Engineer: This site asks for two things at once. Oily side chains lie among arginines and glutamates, so a binder must bury grease without stranding charge. The target is an HTH LytTR-type domain-containing protein from Capnocytophaga, and the binder is an antibody Fv.
Target sequence: MYVEAILNPNYVLMTQEGTYLVEYLIGEVVFTTSISRAMIFTDLHVAHRFKTLLYERFRIKVSVNTYIY
Starting heavy and light chains: VH: QVQLQQPGAELVKPGASVKLSCKASGYDITYSIMNWVKQRPGQGLEWIGNIIIFSELTHYNEKFKNKATLTVDTSSSTAYMQLSSLTSDDSAVYYCANEEDPTVYWGQGTLVTVSA VL: DIVMTQAAPSVPVTPGESVSISCRSSKSLLVEGDIYGLYWFLQRPGQSPQLLIYRASDRASGVPDRFSGSGSGTAFTLRISRVEAEDVGVYYCLQALNMRGTFGAGTKLELK

Predicted structure:
């Protein structure tokens, strides 16, 4: 674990079913069980805005989780 | 009527910057993805980057990450691309293309001419 | 970086014939399940591009059914049945993995 990762963590968006947001394609969101393939957010505010997008457009609830790999 | 409005042309000097606009009308772009595409005369299409409007999450082609900066003003439904440190290689038509299910809307392009 | 290859720079065709345009990628374009991040666009002379096919095989709104996409993995094909004069232009494939795009060099469809 690098000092940079602790100070500037990454974030992923996770469903209650334990799947992770992977891609946002023309009108479609894609989820995976593999956290290593998850879309990575480096800015917490951007991650929360995307969480809002998922609910407002798709009615999909996710949590913003810290991810250190 | 769905439209992406781009200025027809921009004449700029080498070393300067230019900020290209793409104004959406006729639909709500809130949850859409705005892409930017370069085409030099007689050449193919090059993808520059995109911005997811609501989240402002951006992605860039590595070739353009130090050339282009993508932003959006949601209150005016306008996306912007700033091109910096212009050279003759930047002379091209620049399209905006908005991904909105189930299609992609395209602007008519802005011709950028970099000339001394 | 994903390299997209359209091996044929041009394809001559007689109206009424069917043609196929090929696109290959340097790595699999599978996103998840059976979803591929592969798109086809047509740019007619003097016009902006238009979307024909998304997710390798889905036709965009307003695109005639004589256009069809197929393929998987690293090899994709756009088929145009009963080519019409208005189909003249340059056809581009685009990969869209990891929210990043790469266009192929294009294949020009020309009437003979």
């Amino acid at each position: 674990m690098y000092v940079e990762a602790i100070l500037n963590p990454n974030y992923v968006l996770m469903t209650q079913e334990g799947t992770y947001l992977v891609e946002y394609l023309i009108g479609e969101v894609v989820f995976t069980t593999s956290i290593s393939r998850a879309m990575i957010f480096t800015d917490l505010h951007v991650a929360h805005r995307f969480k809002t997008l998922l609910y407002e457009r798709f009615r999909i609830k996710v949590s913003v989780n810290t991810y250190i790999y | 009527q769905v439209q992406l409005q781009q200025p027809g042309a921009e004449l700029v000097k080498p070393g300067a910057s230019v900020k290209l606009s793409c104004k959406a009308s006729g639909y709500d772009i809130t949850y859409s993805i705005m892409n930017w595409v370069k085409q030099r005369p007689g050449q193919g299409l090059e993808w520059i980057g995109n911005i997811i409007i609501f989240s402002e999450l951006t992605h860039y082609n590595e070739k353009f990450k130090n050339k282009a900066t993508l932003t959006v003003d949601t209150s005016s439904s306008t996306a912007y691309m700033q091109l910096s440190s212009l050279t003759s290689d930047d002379s091209a038509v620049y399209y905006c293309a908005n991904e909105e299910d189930p299609t992609v809307y395209w602007g008519q392009g802005t011709l950028v001419t970099v000339s001394a | 970086d994903i390299v997209m290859t359209q091996a044929a720079p041009s394809v001559p065709v007689t109206p009424g014939e069917s043609v196929s345009i090929s696109c290959r990628s340097s790595k699999s374009l599978l996103v998840e399940g059976d979803i591929y991040g592969l798109y086809w666009f047509l740019q007619r002379p003097g016009q902006s591009p238009q979307l024909l096919i998304y997710r390798a095989s889905d036709r965009a709104s307003g695109v005639p059914d004589r256009f069809s996409g197929s393929g998987s993995g690293t090899a994709f094909t756009l088929r145009i049945s009963r080519v019409e004069a208005e189909d003249v232009g340059v056809y581009y494939c685009l990969q869209a993995l990891n929210m990043r795009g790469t266009f192929g060099a294009g294949t020009k469809l020309e009437l003979k």

Analyst: Residues are numbered sequentially along each chain. Everything here is computed, not measured: a model predicts each interface and scores how an edit should change binding. Whether any design really binds is unknown.

Engineer: The first round pairs heavy Leu57 to Tyr with light Tyr39 to Gly. Heavy Leu57 sits in CDR-H2 against the target's Phe41, Val46 and Phe50; light Tyr39, in CDR-L1, rests on the target's Ile26. What happens?

Analyst: The pair is strongly disfavored by the calculation, so the working design stays as it is. The model can't place the new side chains reliably, so their contacts are unknown. One likely factor is that glycine has no side chain to cover Ile26.

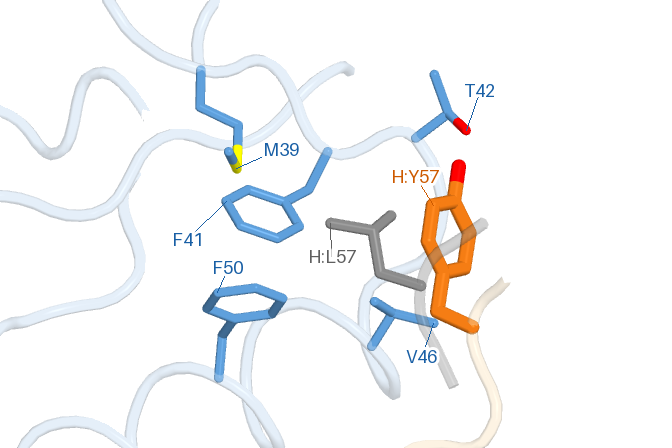
Heavy Leu57 to Tyr beside the target's Phe41, Val46 and Phe50, with the old side chain gray, the new one orange and target residues blue. Each close-up shows one of several predicted models, with close polar atoms joined by dashes; the text counts only contacts that most of the models share.

Engineer: Next come light Val31 to Tyr and light Met99 to Arg. Val31, in CDR-L1, lies against the target's Glu23 and Val30, and its backbone hydrogen-bonds to Arg37. Met99, in CDR-L3, covers Tyr24 and Met39, with a backbone hydrogen bond to Glu23.

Analyst: The modelled interface deteriorates, and neither edit is kept. No dependable placement comes back here either. Perhaps a charged arginine is a poor replacement for methionine's oily cover.

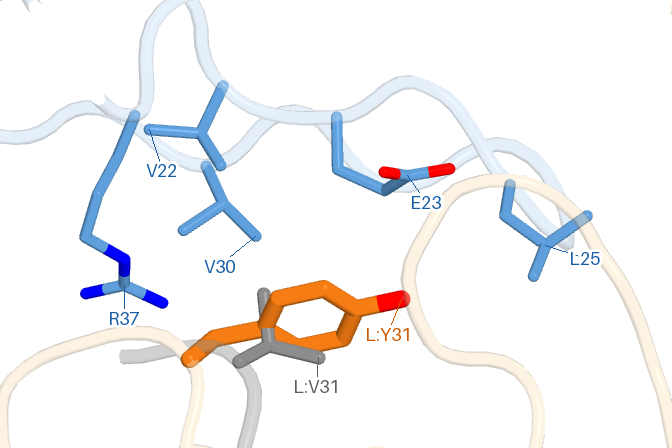
Light Val31 to Tyr, drawn with the target's Glu23, Val30 and Arg37.

Engineer: This round shortens an acid: light Glu32 to Asp, with light Leu97 to Gln. Glu32 forms a salt bridge with the target's Arg37, hydrogen-bonds to Thr32 and lies along Val30. Leu97 only grazes Glu23.

Analyst: Together they are predicted to diminish binding by a wide margin, and the working design is unchanged. The new contacts can't be read with confidence. Aspartate keeps the charge but is shorter, so it may not reach Arg37 and Thr32 equally well.

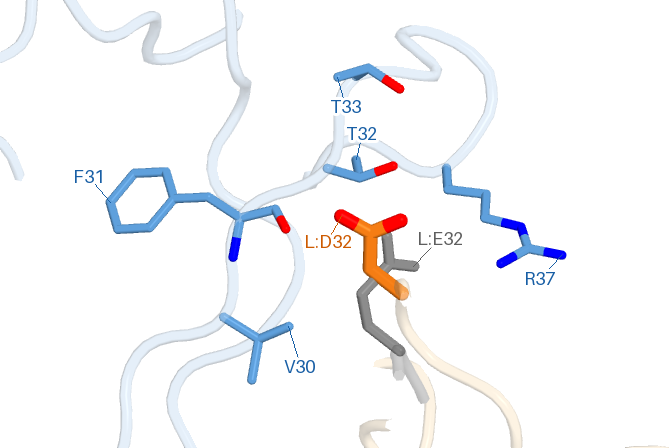
Light Glu32 to Asp near the target's Val30, Thr32 and Arg37.

Engineer: Now heavy Leu57 to Glu, alongside light Val31 to Ile. The leucine still faces Phe41, Val46 and Phe50, and the valine still touches Glu23 and Val30.

Analyst: Disfavored by the calculation, so both edits are dropped. The model offers no trustworthy contacts. A charged glutamate among oily target residues is a plausible cause, though the round can't separate the two edits.

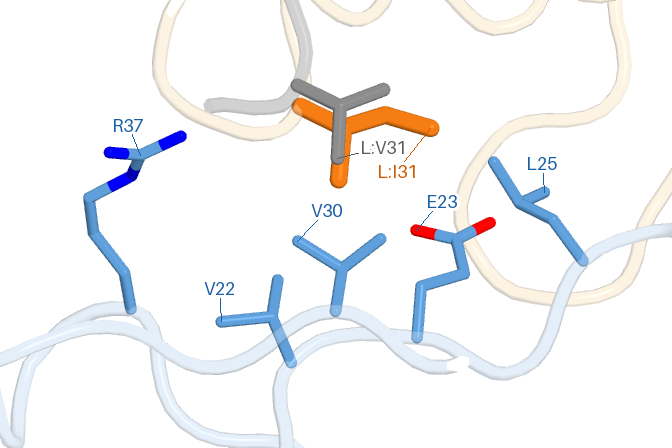
Light Val31 to Ile, with the target's Val22, Glu23, Val30 and Arg37.

Engineer: Light Val31 to Ile returns, this time with heavy Pro102 to Arg. That proline, in CDR-H3, has only marginal contact with the target's Ile26.

Analyst: This pair is predicted to boost binding, and both edits join the working design. Heavy Arg102 gains a salt bridge with the target's Glu28 and a backbone-to-backbone hydrogen bond with Ile26. Light Ile31 adds contact with Val22 and keeps its backbone bond to Arg37. Opposite charge and extra oily surface both fit the result, but the credit can't be divided.

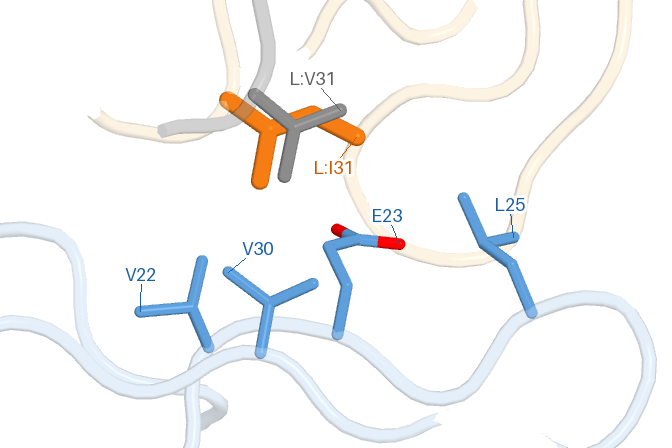
Light Val31 to Ile against the target's Val22, Glu23 and Val30.

Engineer: From there, light Ile31 to Tyr and light Glu32 to Ser. Ile31 covers Val22, Glu23 and Val30; Glu32 still holds Arg37 and Thr32.

Analyst: The modelled interface deteriorates badly, and the working design stands. The predicted placement is too uncertain to read. Serine has no charge to pair with Arg37, which may explain part of the loss.

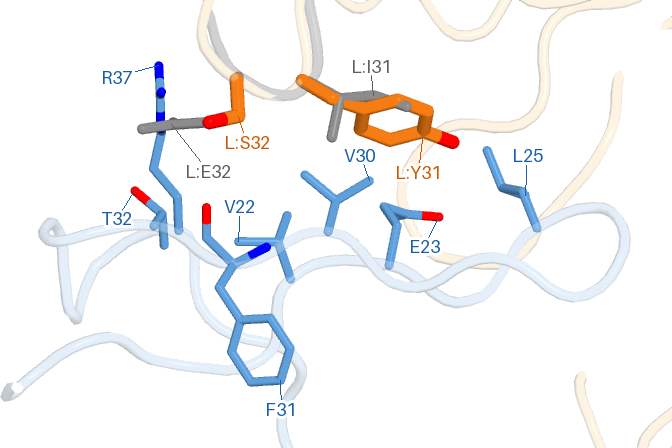
Light Ile31 to Tyr and Glu32 to Ser, laid onto the earlier design's pose, near the target's Val22, Val30, Thr32 and Arg37.

Engineer: Light Ile35 to Trp and light Leu97 to Arg come next. Ile35 touches the target's Val30, and Leu97 has only slight contact with Glu23.

Analyst: Binding is predicted to diminish, so neither edit is carried forward. Trp35 does reach Glu28 as well as Val30, but Arg97 sits near the target's Arg37. That like charge is a reasonable suspect. Elsewhere, heavy Phe54 loses its backbone hydrogen bond to Arg49.

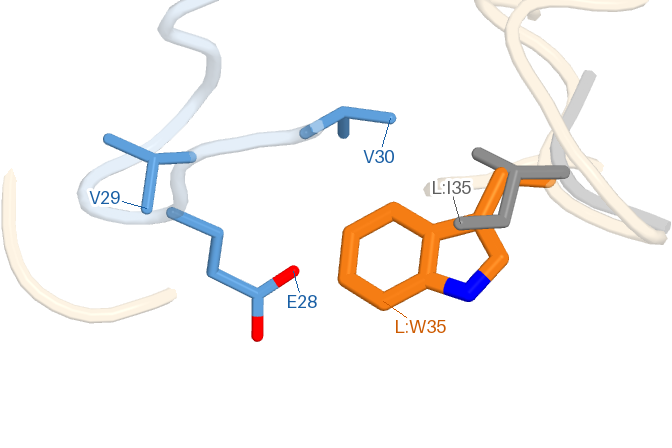
Light Ile35 to Trp beside the target's Glu28 and Val30.

Engineer: Three edits now: heavy Phe54 to Leu, heavy Arg102 to Gly and light Ile31 to Val. Phe54, in CDR-H2, covers Arg49, Thr52 and Leu53 and hydrogen-bonds to Arg49 through its backbone. Arg102 has its salt bridge with Glu28, and Ile31 its oily contacts.

Analyst: The calculation sees almost no difference, and the working design is kept. Leu54 holds the same packing but loses the backbone bond; Gly102 has no steady contact; Val31 swaps Val22 for Leu25. Losing the Glu28 salt bridge without a clear penalty suggests caution about its value, although the other edits could be offsetting it.

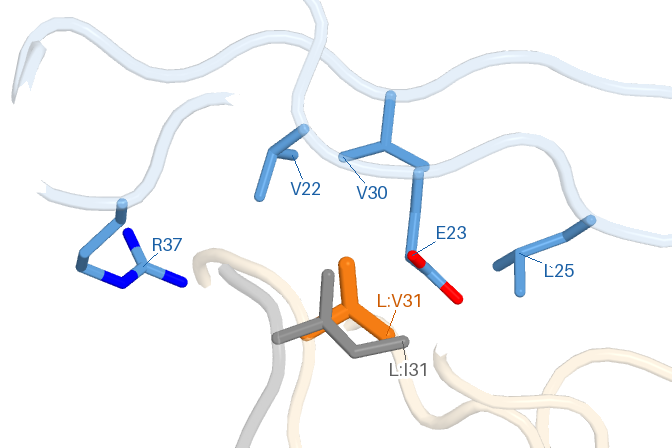
Light Ile31 to Val with the target's Val22, Leu25, Val30 and Arg37.

Engineer: What about heavy Tyr31 to Leu with light Ile31 to Gly? Heavy Tyr31, in CDR-H1, lies over the target's Leu53, Glu56 and Arg57, and its backbone bonds to Tyr24.

Analyst: Strongly disfavored by the calculation; both are rejected. The contacts can't be modelled with confidence. Glycine would remove the light chain's oily side chain at 31, and leucine the heavy chain's aromatic ring, so either could contribute.

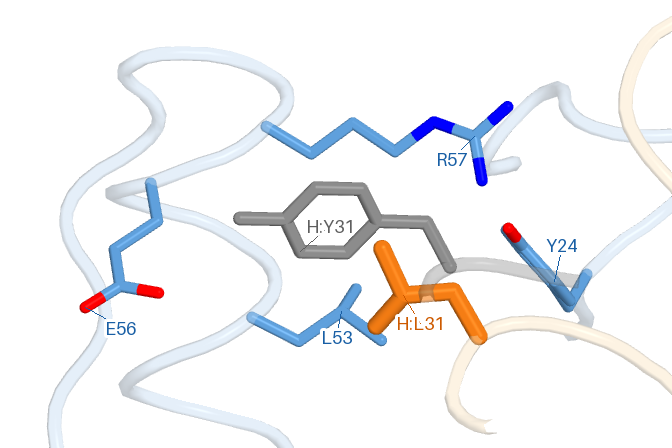
Heavy Tyr31 to Leu near the target's Tyr24, Leu53, Glu56 and Arg57.

Engineer: Heavy Tyr31 is edited again, to Asp, together with heavy Glu99 to Met. Glu99, in CDR-H3, hydrogen-bonds to the backbone of the target's Ile26 and rests against it.

Analyst: A large predicted loss, and nothing changes in the working design. The new arrangement is unresolved. Aspartate would place a negative charge near the target's Glu56, an unfavorable pairing if the loop stays put.

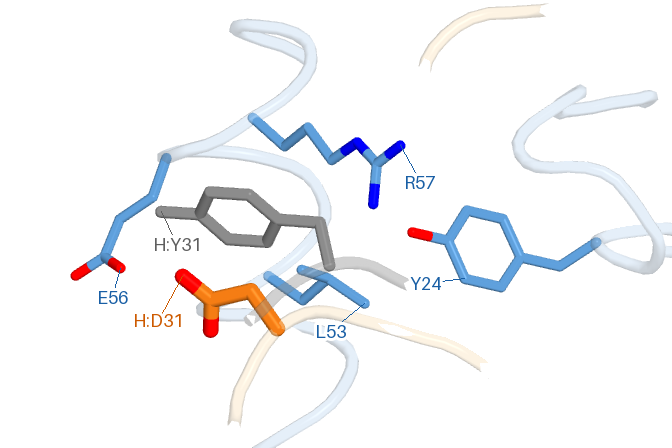
Heavy Tyr31 to Asp with the target's Leu53, Glu56 and Arg57.

Engineer: Heavy Glu99 to Met gets another round, now beside heavy Ile33 to Phe. Ile33, in CDR-H1, touches Tyr24.

Analyst: The modelled interface deteriorates, so both edits are left out. Phe33 still meets Tyr24 and Met99 still meets Ile26, but methionine can't replace glutamate's side-chain hydrogen bond there. Heavy Leu57 also loses contact with Phe41 and Phe50.

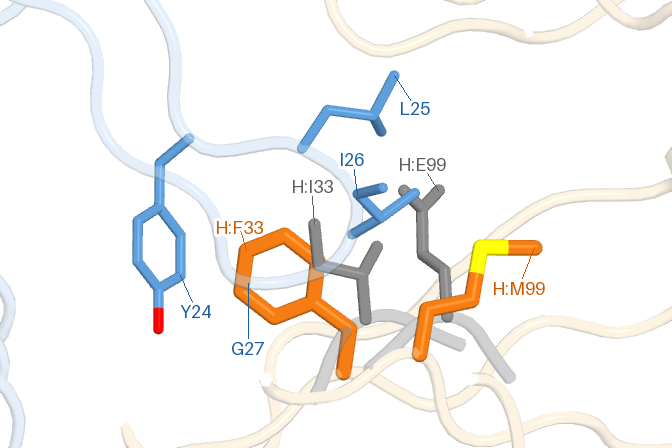
Heavy Ile33 to Phe and Glu99 to Met around the target's Tyr24 and Ile26.

Engineer: Back to CDR-H2, with heavy Phe54 to Tyr and heavy Leu57 to Trp. Phe54 covers Arg49, Thr52 and Leu53; Leu57 faces Phe41, Val46 and Phe50.

Analyst: The calculation favors this pair, and both edits enter the working design. Tyr54 keeps every contact Phe54 had, including the backbone bond to Arg49. Trp57 keeps its oily neighbors and adds Met39, so its larger aromatic surface probably helps, though the edits aren't tested apart.

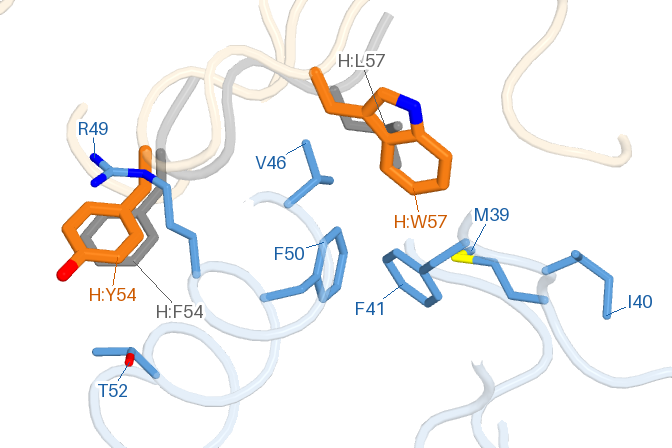
Heavy Phe54 to Tyr and Leu57 to Trp, with the target's Met39, Phe41, Arg49 and Phe50.

Engineer: Another three: heavy Ser55 to Val, heavy Thr103 to Arg and light Ala96 to Ser. Ser55 has faint contact with Val46, Arg49 and Phe50, Thr103 with Ile26, while Ala96 rests on Leu25.

Analyst: Binding is predicted to get a large boost, and all three are carried forward. Val55 now sits firmly against Val46, Arg49 and Phe50. Arg103 still makes little contact, and Ser96 loses most of its hold on Leu25. The contacts therefore point to valine's oily side chain, but no round isolates it.

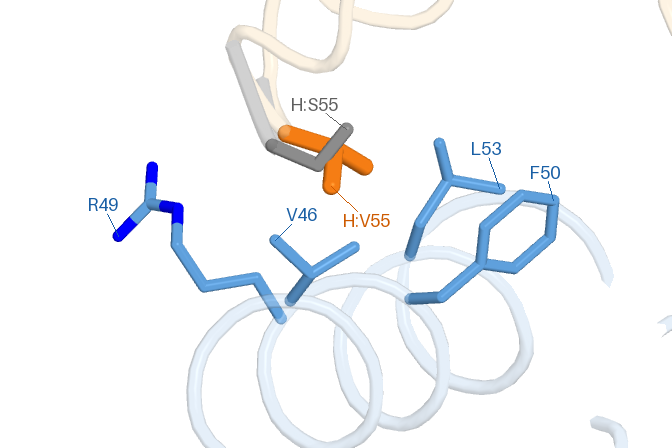
Heavy Ser55 to Val against the target's Val46, Arg49 and Phe50.

Engineer: The whole H2 cluster shifts next: heavy Tyr54 to Gln, Val55 to Met and Trp57 to Tyr. They cover, in turn, Arg49 with Thr52 and Leu53; Val46 with Arg49 and Phe50; and Met39 with Phe41, Val46 and Phe50.

Analyst: The modelled interface deteriorates sharply, and none of the three is adopted. Gln54 swaps its packing for a hydrogen bond to Glu56. Met55 gains Leu53 but loses Val46, and Tyr57 keeps only Val46. The lost oily contact likely outweighs the new polar one.

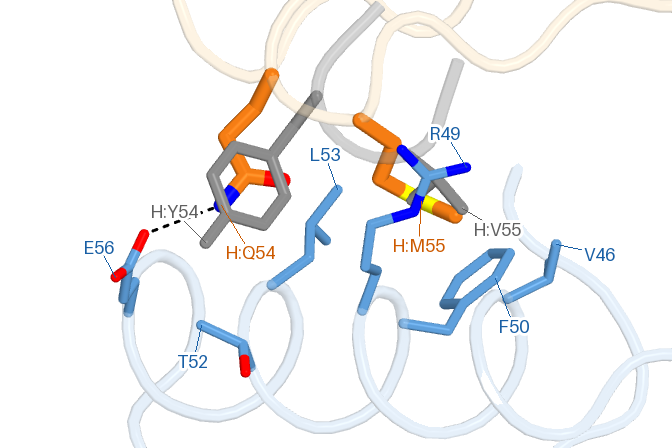
Heavy Tyr54 to Gln and Val55 to Met near the target's Val46, Arg49, Leu53 and Glu56.

Engineer: CDR-H1 again, with heavy Tyr31 to Val and heavy Ile33 to Leu. Tyr31 covers Leu53, Glu56 and Arg57, and Ile33 touches Tyr24.

Analyst: This pair is heavily disfavored, so the working design holds. Val31 keeps the backbone bond to Tyr24 but loses all three packing contacts, presumably because its side chain is much smaller. Leu33 still reaches Tyr24.

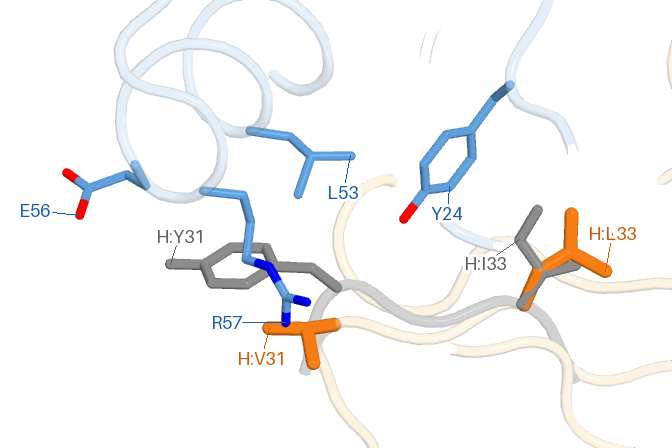
Heavy Tyr31 to Val and Ile33 to Leu with the target's Tyr24, Leu53, Glu56 and Arg57.

Engineer: And heavy Tyr54 to Asp with heavy Trp57 to Met? Tyr54 still lies over Arg49, Thr52 and Leu53, and Trp57 over Met39, Phe41, Val46 and Phe50.

Analyst: Predicted to diminish binding, so both are turned down. Asp54 keeps only the backbone bond to Arg49, and Met57 loses Met39. The small, charged aspartate can't supply tyrosine's broad packing, which may account for much of the drop.

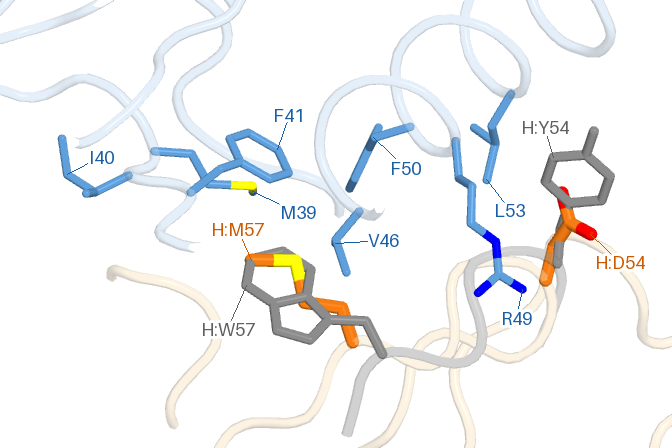
Heavy Tyr54 to Asp and Trp57 to Met beside the target's Met39, Phe41, Arg49 and Leu53.

Engineer: Which design is best overall, then?

Analyst: The one carrying heavy Tyr54, Val55, Trp57, Arg102 and Arg103, with light Ile31 and Ser96. Its predicted gain over the start is large.
Final heavy and light chains: VH: QVQLQQPGAELVKPGASVKLSCKASGYDITYSIMNWVKQRPGQGLEWIGNIIIYVEWTHYNEKFKNKATLTVDTSSSTAYMQLSSLTSDDSAVYYCANEEDRRVYWGQGTLVTVSA VL: DIVMTQAAPSVPVTPGESVSISCRSSKSLLIEGDIYGLYWFLQRPGQSPQLLIYRASDRASGVPDRFSGSGSGTAFTLRISRVEAEDVGVYYCLQSLNMRGTFGAGTKLELK

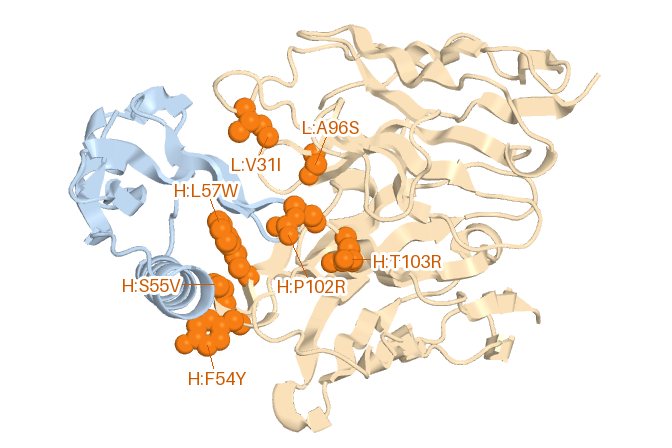
The whole final complex, target pale blue and binder pale orange, with side chains that differ from the start as orange spheres.

Engineer: So what does this target want from a binder?

Analyst: The predictions favor an oily, largely aromatic heavy-chain surface. At heavy 57, tryptophan over Met39, Phe41, Val46 and Phe50 does best; tyrosine, glutamate and methionine all appear in losing rounds. Heavy 54 suits an aromatic, while glutamine and aspartate give up packing. Valine at heavy 55 looks helpful, and tyrosine at heavy 31 is worth keeping, since leucine, aspartate and valine all coincide with large losses.

On the light chain, position 31 suits a branched oily residue, isoleucine or valine, rather than tyrosine or glycine. Glutamate at 32 is best left alone, as its partner is Arg37. Heavy Glu99 also seems worth keeping for Ile26.

Avoid charge within the oily patch, and added positive charge near Arg37. Some doubt remains throughout, because every round combines edits. Heavy Arg102 is the least certain: its salt bridge with Glu28 looks sensible, yet a round without it scores about the same.